# Fitting a minibinder to a helical face of a bAvd protein

How do you grip a surface that is partly oily and partly charged? Our site is built from helices, with aromatic rings and small hydrophobic side chains lying among acidic and polar groups. A binder has to cover that surface while paying for any polar group it takes away from water.

The target is a diversity-generating retroelement protein of the bAvd family, from Candidatus Berkelbacteria. Here is its sequence: MINKFEKLEVWNRANDLATLIYSITDKYPKAEMFALTNQTTRAVVSIPANIAEGCSRSSAKDLNHFLEIAIGSAFELKTLIGIACARKYLSEQMKVKADQEIETIVKLIYGFKRSLNYEK

We begin with this 69-residue minibinder: MEEVVRKAIELLKETGDESQDPRIRAAERLYREGKLKKAFVVAYAALKYIGADPEKVKEIGEEFMEAIQ

The two are predicted to dock like this:
Amino acid sequence: MINKFEKLEVWNRANDLATLIYSITDKYPKAEMFALTNQTTRAVVSIPANIAEGCSRSSAKDLNHFLEIAIGSAFELKTLIGIACARKYLSEQMKVKADQEIETIVKLIYGFKRSLNYEK
Amino acid sequence: MEEVVRKAIELLKETGDESQDPRIRAAERLYREGKLKKAFVVAYAALKYIGADPEKVKEIGEEFMEAIQ
Repeated sequence: MINKFEKLEVWNRANDLATLIYSITDKYPKAEMFALTNQTTRAVVSIPANIAEGCSRSSAKDLNHFLEIAIGSAFELKTLIGIACARKYLSEQMKVKADQEIETIVKLIYGFKRSLNYEK
Repeated sequence: MEEVVRKAIELLKETGDESQDPRIRAAERLYREGKLKKAFVVAYAALKYIGADPEKVKEIGEEFMEAIQ
């Protein structure tokens, strides 16, 4: 059974990650505006957007599908943050912070998926 | 749902700098495209980032969560 607190916590943490990513990408060179900045902000926005989309559906199968999409977006974000760090657009300390938040959200999404009990 | 998304975008425009924040444009474009949940997320995360009135942001977030359920 999916409870209201789980939905709120996962969604809220994903929104907070998007806010963190805004603080990171605002410091990227303007040359990246339509490249790395755009790709990164779209990836992070997709996480809470797909959680919300899944939560608006009536079936656990549909919710699970959107949670899988959110996980994919989280891994894309991780890759983009790694690229930005290699380009020296953010510090190693900030990369570690972002990676930790991404991992936390992915873990919460997997827990959410397990609670759906649809595989049985 | 359209109303809460519009509220979030309007609050962002009221709070944000007149310098044409790209997050405002992104949210408005997504709204026009009917991608309401993405539009809300862009606006909502931007509101938190720029430090909009915490009580207004909380109310809008709660309204959105009620609308999707």

Every structure and every effect on binding that I describe is predicted by computation, not measured. Each mutant makes one swap in the best design so far, which I call the incumbent.

## 1. Y to S at position 49

Let's start on binder helix 3. Y49 lies against the target's T19, Y22, S23 and D26, and hydrogen bonds to D26. Serine keeps a hydroxyl and drops the ring.

The mutant ranks lower, so tyrosine stays. Serine only grazes target T19, and the backbone hydrogen bond between binder A45 and that threonine disappears too. The ring probably supplies both packing surface and the reach to put a hydroxyl beside the aspartate.

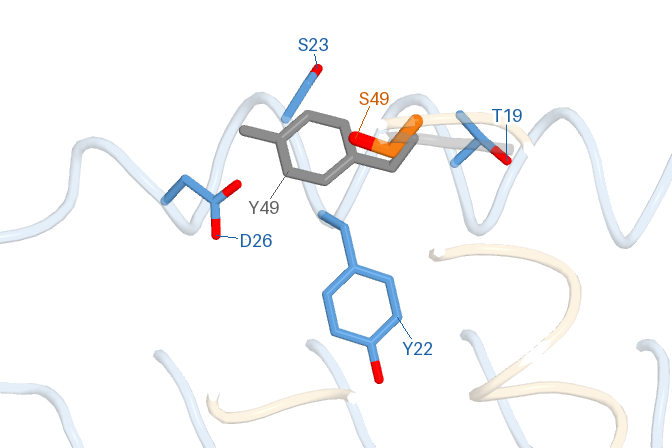
Y to S at position 49, with the old side chain in gray, the new one in orange, and target T19, Y22, S23 and D26 in blue. In every panel, a dashed line is a polar contact in that particular model; the description keeps to bonds found in a majority of the models.

## 2. F to K at position 64

Over on binder helix 4, F64 rests against target W11 and A52. We swap its ring for a long, positively charged chain.

This is predicted to be strongly deleterious, and the incumbent stands. The mutant has no reliable placement on the target, so we have no new contacts to inspect. Presumably a flexible, charged chain makes a poor cover for this nonpolar patch.

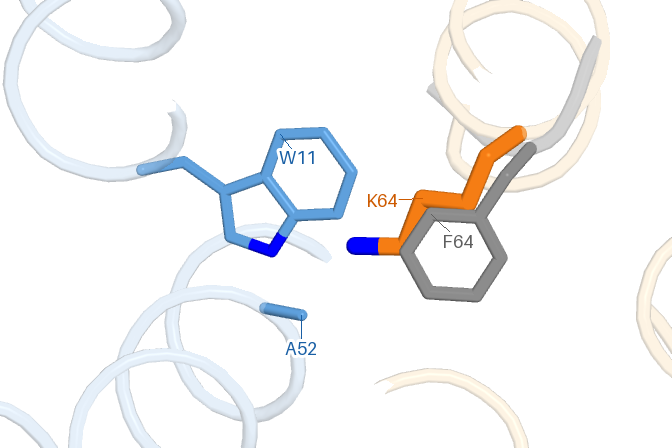
F to K at position 64, overlaid on the earlier design's pose, with target W11 and A52.

## 3. R to L at position 23

R23, on binder helix 2, leans on target Y22 and forms a salt bridge with target D26. Leucine offers hydrocarbon without a charge.

The modelled interaction gets much weaker, and we keep arginine. How this mutant would sit is uncertain, but leucine cannot pair with an aspartate, which makes the salt bridge a likely part of the loss.

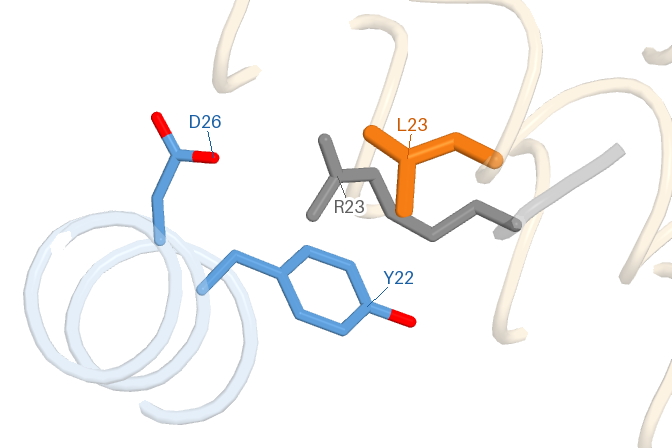
R to L at position 23, beside target Y22 and D26.

## 4. I to F at position 68

Binder I68, near the end of helix 4, touches target A52. Phenylalanine is also hydrophobic, though larger and flatter.

It ranks far lower, so isoleucine remains. No convincing bound arrangement emerges, leaving us without contacts to explain the drop. One possibility is that a rigid ring does not fit the space that the branched chain occupies.

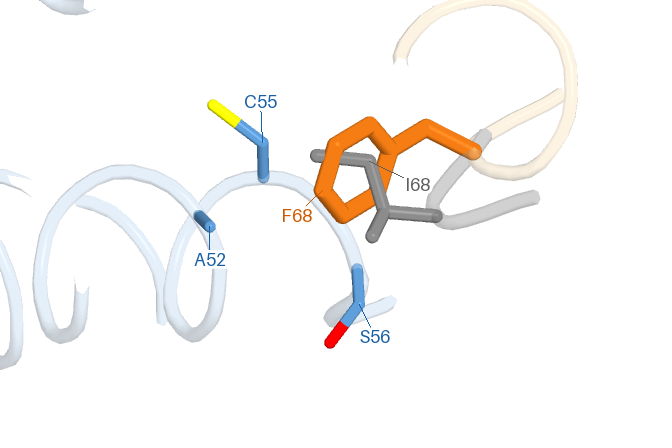
I to F at position 68, with target A52, C55 and S56.

## 5. F to E at position 64

Back to binder F64 and its contacts with target W11 and A52. This time the replacement is negatively charged.

We expect a much weaker binder, and the swap is dropped. Again the complex cannot be modelled with confidence. Since both signs of charge fare badly, I suspect that the common problem is losing the nonpolar ring.

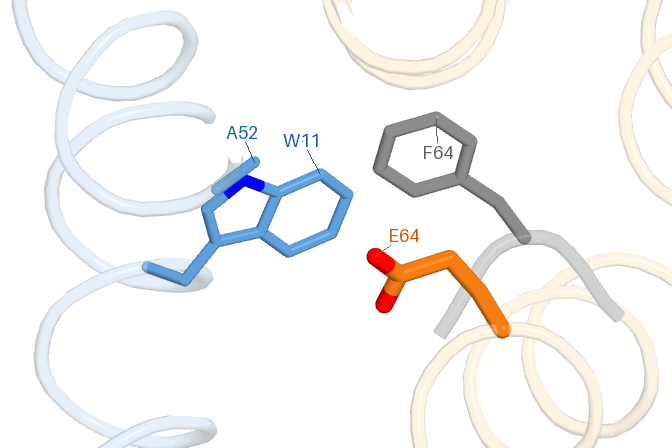
F to E at position 64, next to target W11 and A52.

## 6. A to V at position 45

In binder helix 3, A45 touches target A18 and Y22 and makes a backbone hydrogen bond to target T19. Valine adds two methyl groups.

The swap is predicted to be beneficial, and this mutant becomes the incumbent. The valine still meets target A18 and Y22 and now packs against N15 and T19 as well, although the hydrogen bond is no longer seen. It seems to fill room that alanine leaves empty.

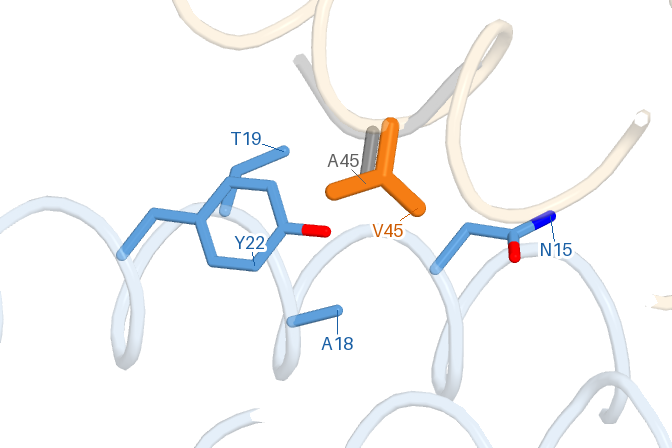
A to V at position 45, among target N15, A18, T19 and Y22.

## 7. F to Q at position 64

What about a polar side chain with no charge? Glutamine takes the place of binder F64, the neighbour of target W11 and A52.

The mutant ranks far below the incumbent, and its position on the target is unresolved. We keep phenylalanine. Charge alone, then, seems not to explain the losses here; the patch probably prefers a broad hydrophobic partner.

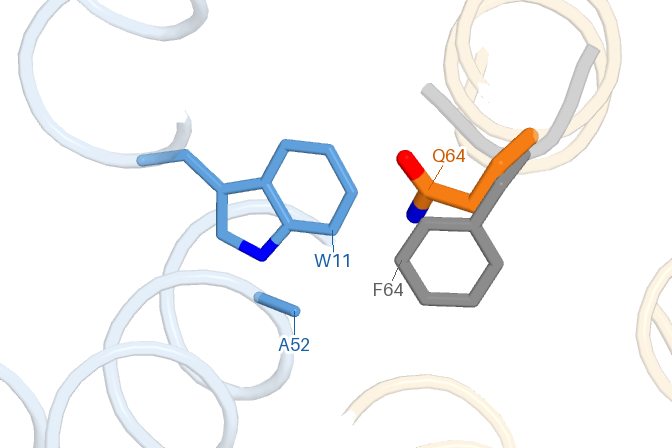
F to Q at position 64, superimposed on the earlier design's pose, with target W11 and A52.

## 8. P to F at position 22

Binder P22 sits in helix 2 and makes no lasting contact with the target. We put a phenylalanine there.

The modelled interaction gets stronger, and we carry the swap forward. Binder F22 reaches target M33, whose pliable, sulfur-containing side chain is a natural partner for an aromatic ring. That added contact is the likely source of the gain, though removing proline could also affect the helix.

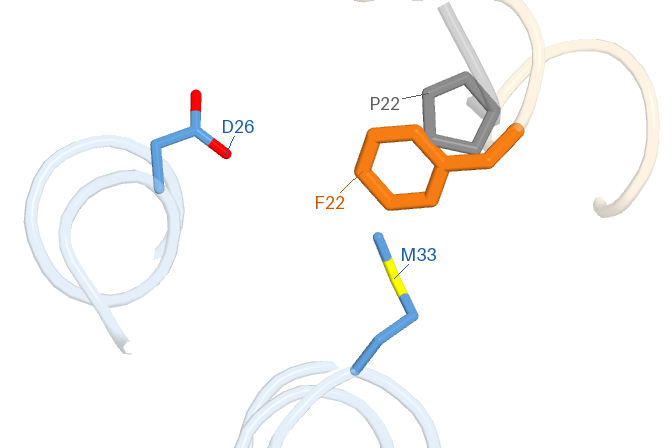
P to F at position 22, with target D26 and M33.

## 9. A to G at position 46

A46, on binder helix 3, only brushes target Y22. Glycine removes its methyl group.

The predicted effect is severely deleterious, so alanine stays. Glycine has no persistent target contact, and the binder shifts on the target. So faint a contact hardly explains so large a loss. Glycine tends to loosen helices, and it may unsettle the one that carries most of this interface.

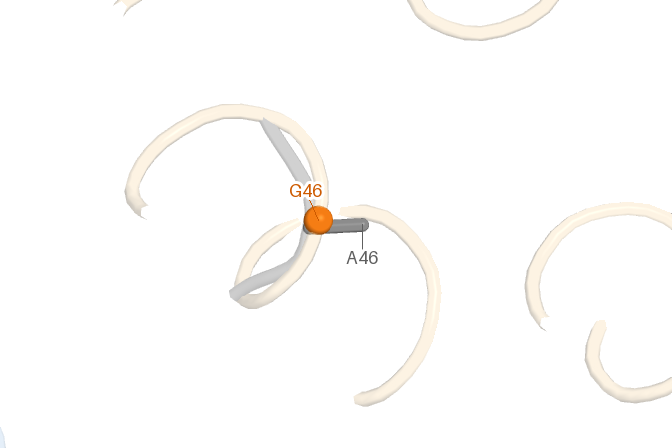
A to G at position 46, with the old binder overlaid on the new pose and no target residue near enough to draw.

## 10. F to A at position 40

Binder F40 meets target W11 from helix 3. Alanine suits a helix well and trims the side chain to a methyl.

This mutant is expected to be a far weaker binder, and we set it aside. Alanine makes no steady contact, and the loss spreads: binder K37 stops packing against target A52, as does binder K38 against target A49. The ring probably helps seat this whole stretch of helix.

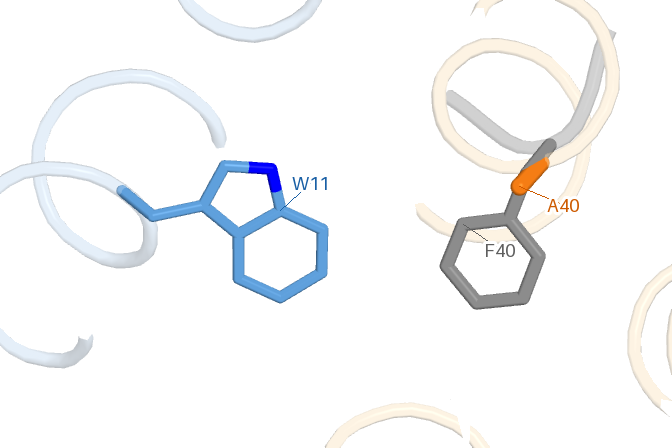
F to A at position 40, beside target W11.

## 11. Y to S at position 44

One turn along, binder Y44 lies against target W11 and N15. We swap it for serine.

The result ranks much lower, leaving the incumbent in place. Serine just skims the same residues, and is probably too short to cover them. Notice that binder positions 40, 44 and 64 all present rings to the target's tryptophan, and each appears to matter.

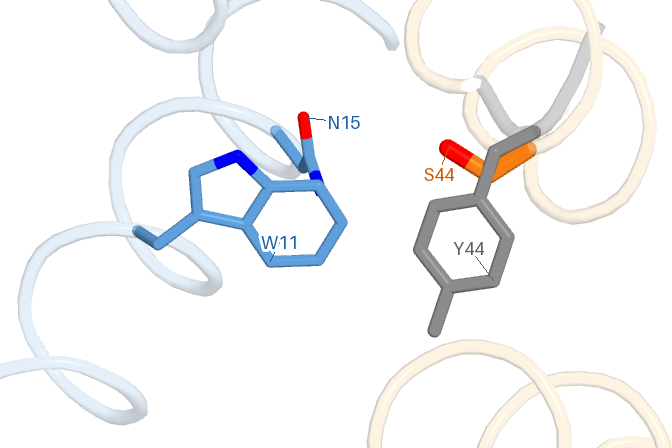
Y to S at position 44, with target W11 and N15.

## 12. V to E at position 41

Binder V41, on helix 3, nestles against the target's V45, P48 and A49. Glutamate brings extra length and a carboxylate.

The modelled interaction weakens sharply, so valine is retained. There is no trustworthy bound structure to read. Still, those target side chains are nonpolar, and burying a charge against them would probably cost hydration with little in return.

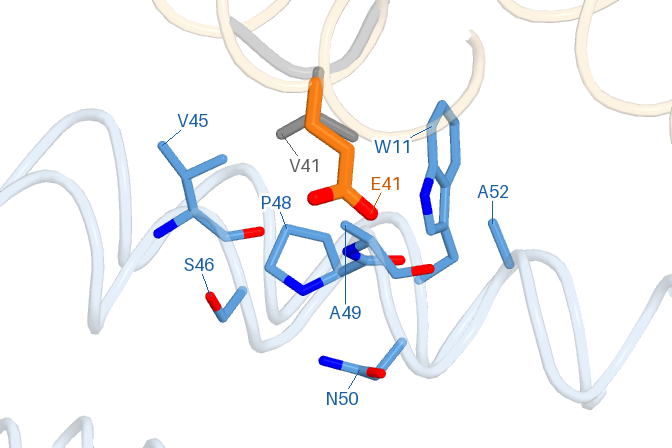
V to E at position 41, overlaid on the earlier design's pose, with target residues including W11, V45, P48 and A49.

## 13. K to E at position 48

Binder K48 reaches out from helix 3 to form a salt bridge with target D16. This swap reverses its charge.

The prediction is strongly deleterious, and lysine stays. The mutant finds no well-defined way to dock. The simplest reading is that we have replaced an attraction with a repulsion between two acids.

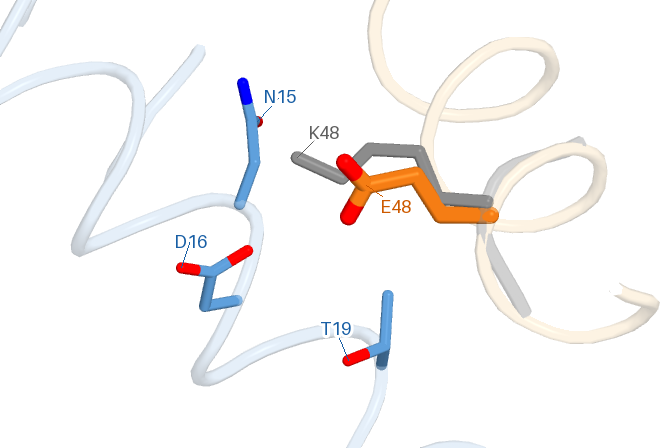
K to E at position 48, placed on the earlier design's pose, with target N15, D16 and T19.

## 14. F to T at position 64

Now threonine, small and branched, with a methyl and a hydroxyl, replaces binder F64 opposite target W11 and A52.

It ranks far lower, with no dependable model of the complex, and phenylalanine is kept. Lysine, glutamate, glutamine and threonine all fit the idea that this spot needs a large nonpolar surface. They do not tell us whether it must be aromatic.

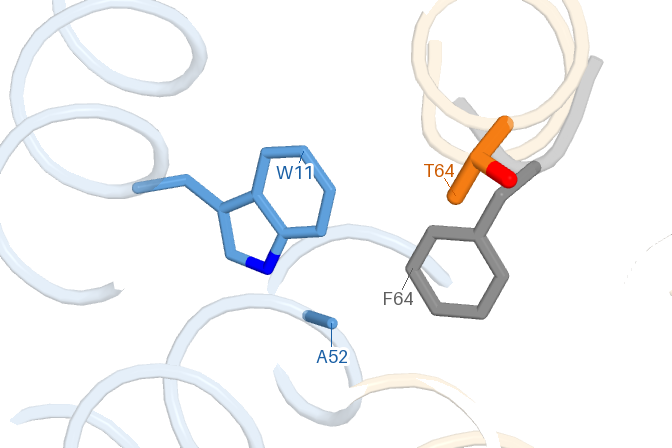
F to T at position 64, alongside target W11 and A52.

## 15. V to P at position 41

We return to binder V41, which contacts target V45, P48 and A49. Proline is similar in size and also nonpolar, with a side chain that closes onto the backbone.

A much weaker binder is expected, so the incumbent holds. The bound geometry is uncertain. Proline lacks the backbone NH that a helix uses for hydrogen bonding, so it may distort helix 3 just where it meets the target.

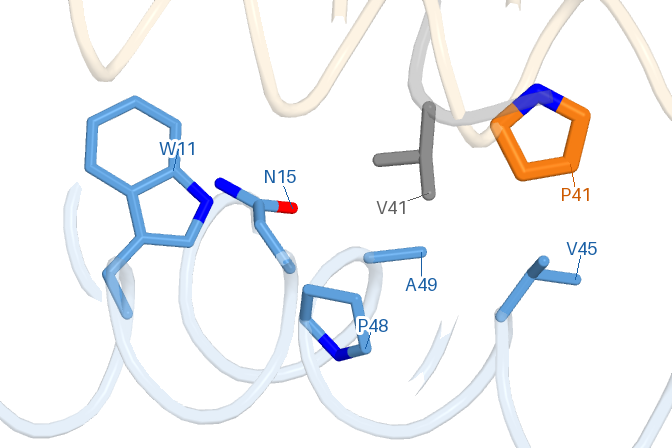
V to P at position 41, with target W11, N15, V45, P48 and A49.

## 16. K to F at position 37

Early in binder helix 3, K37 lies against target A52 and E53 and forms a salt bridge with E53. Phenylalanine trades the charge for a ring.

The mutant ranks higher and takes over as incumbent. The salt bridge is gone, but the ring spreads across target A49, A52, E53 and S56, while binder K38 gains contact with target V45. Broader packing plausibly outweighs an ion pair that has to compete with water.

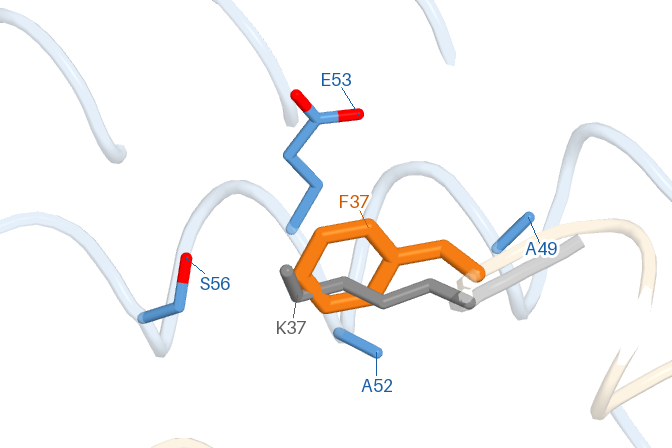
K to F at position 37, with target A49, A52, E53 and S56.

## 17. K to D at position 48

Consider binder K48 again, the salt-bridge partner of target D16. Here it becomes aspartate, an acid one carbon shorter than glutamate.

This is predicted to be highly deleterious, and we keep lysine. The mutant cannot be placed reliably. Both acids give the same result, which suggests that a positive charge suits this spot, although neither separates the lost attraction from added repulsion.

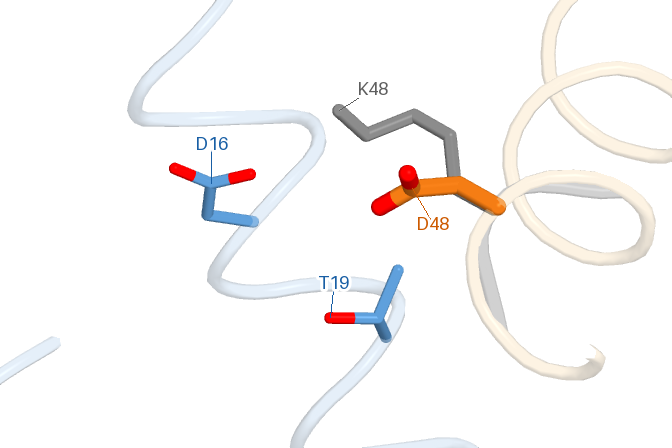
K to D at position 48, superimposed on the earlier design's pose, with target D16 and T19.

## What the target asks of a binder

The best design carries three swaps: A to V at position 45, P to F at position 22, and K to F at position 37. It ranks far higher than the start, and its interface is predicted with confidence.

Here is its sequence: MEEVVRKAIELLKETGDESQDFRIRAAERLYREGKLFKAFVVAYVALKYIGADPEKVKEIGEEFMEAIQ

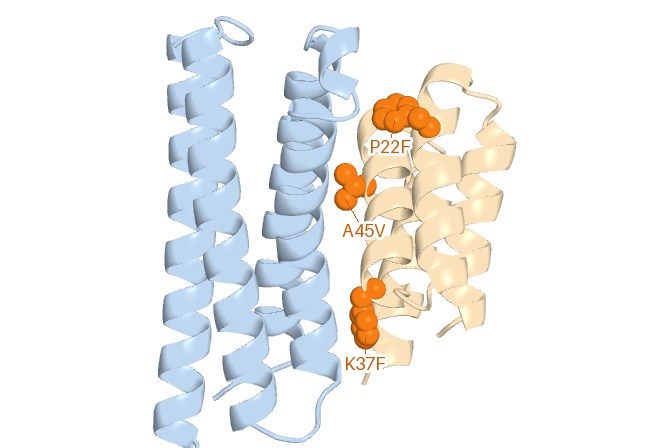
The whole final complex, with the target in pale blue, the binder in pale orange, and side chains that differ from the start as orange spheres.

So what do the predictions favor? Binder helix 3 carries most of the interface, supported by helices 2 and 4. Around target W11, they favor large rings at binder positions 40, 44 and 64. They favor compact, branched hydrophobic side chains at binder positions 41, 45 and 68, and phenylalanines at 22 and 37 to extend the packing toward target M33 and the patch around target A52.

The preferred polar contacts are specific: binder K48 with target D16, and binder R23 and Y49 with target D26. Judge each salt bridge separately, because the one to target E53 can be traded for packing.

The predictions argue against shrinking the interface rings, putting polar side chains at binder position 64, placing acids at 41 or 48, or bringing a ring into 68. They also disfavor proline at 41 and glycine at 46. The binder they point to has a firm central helix, fills the nonpolar patches snugly, and gives the target's D16 and D26 complementary partners.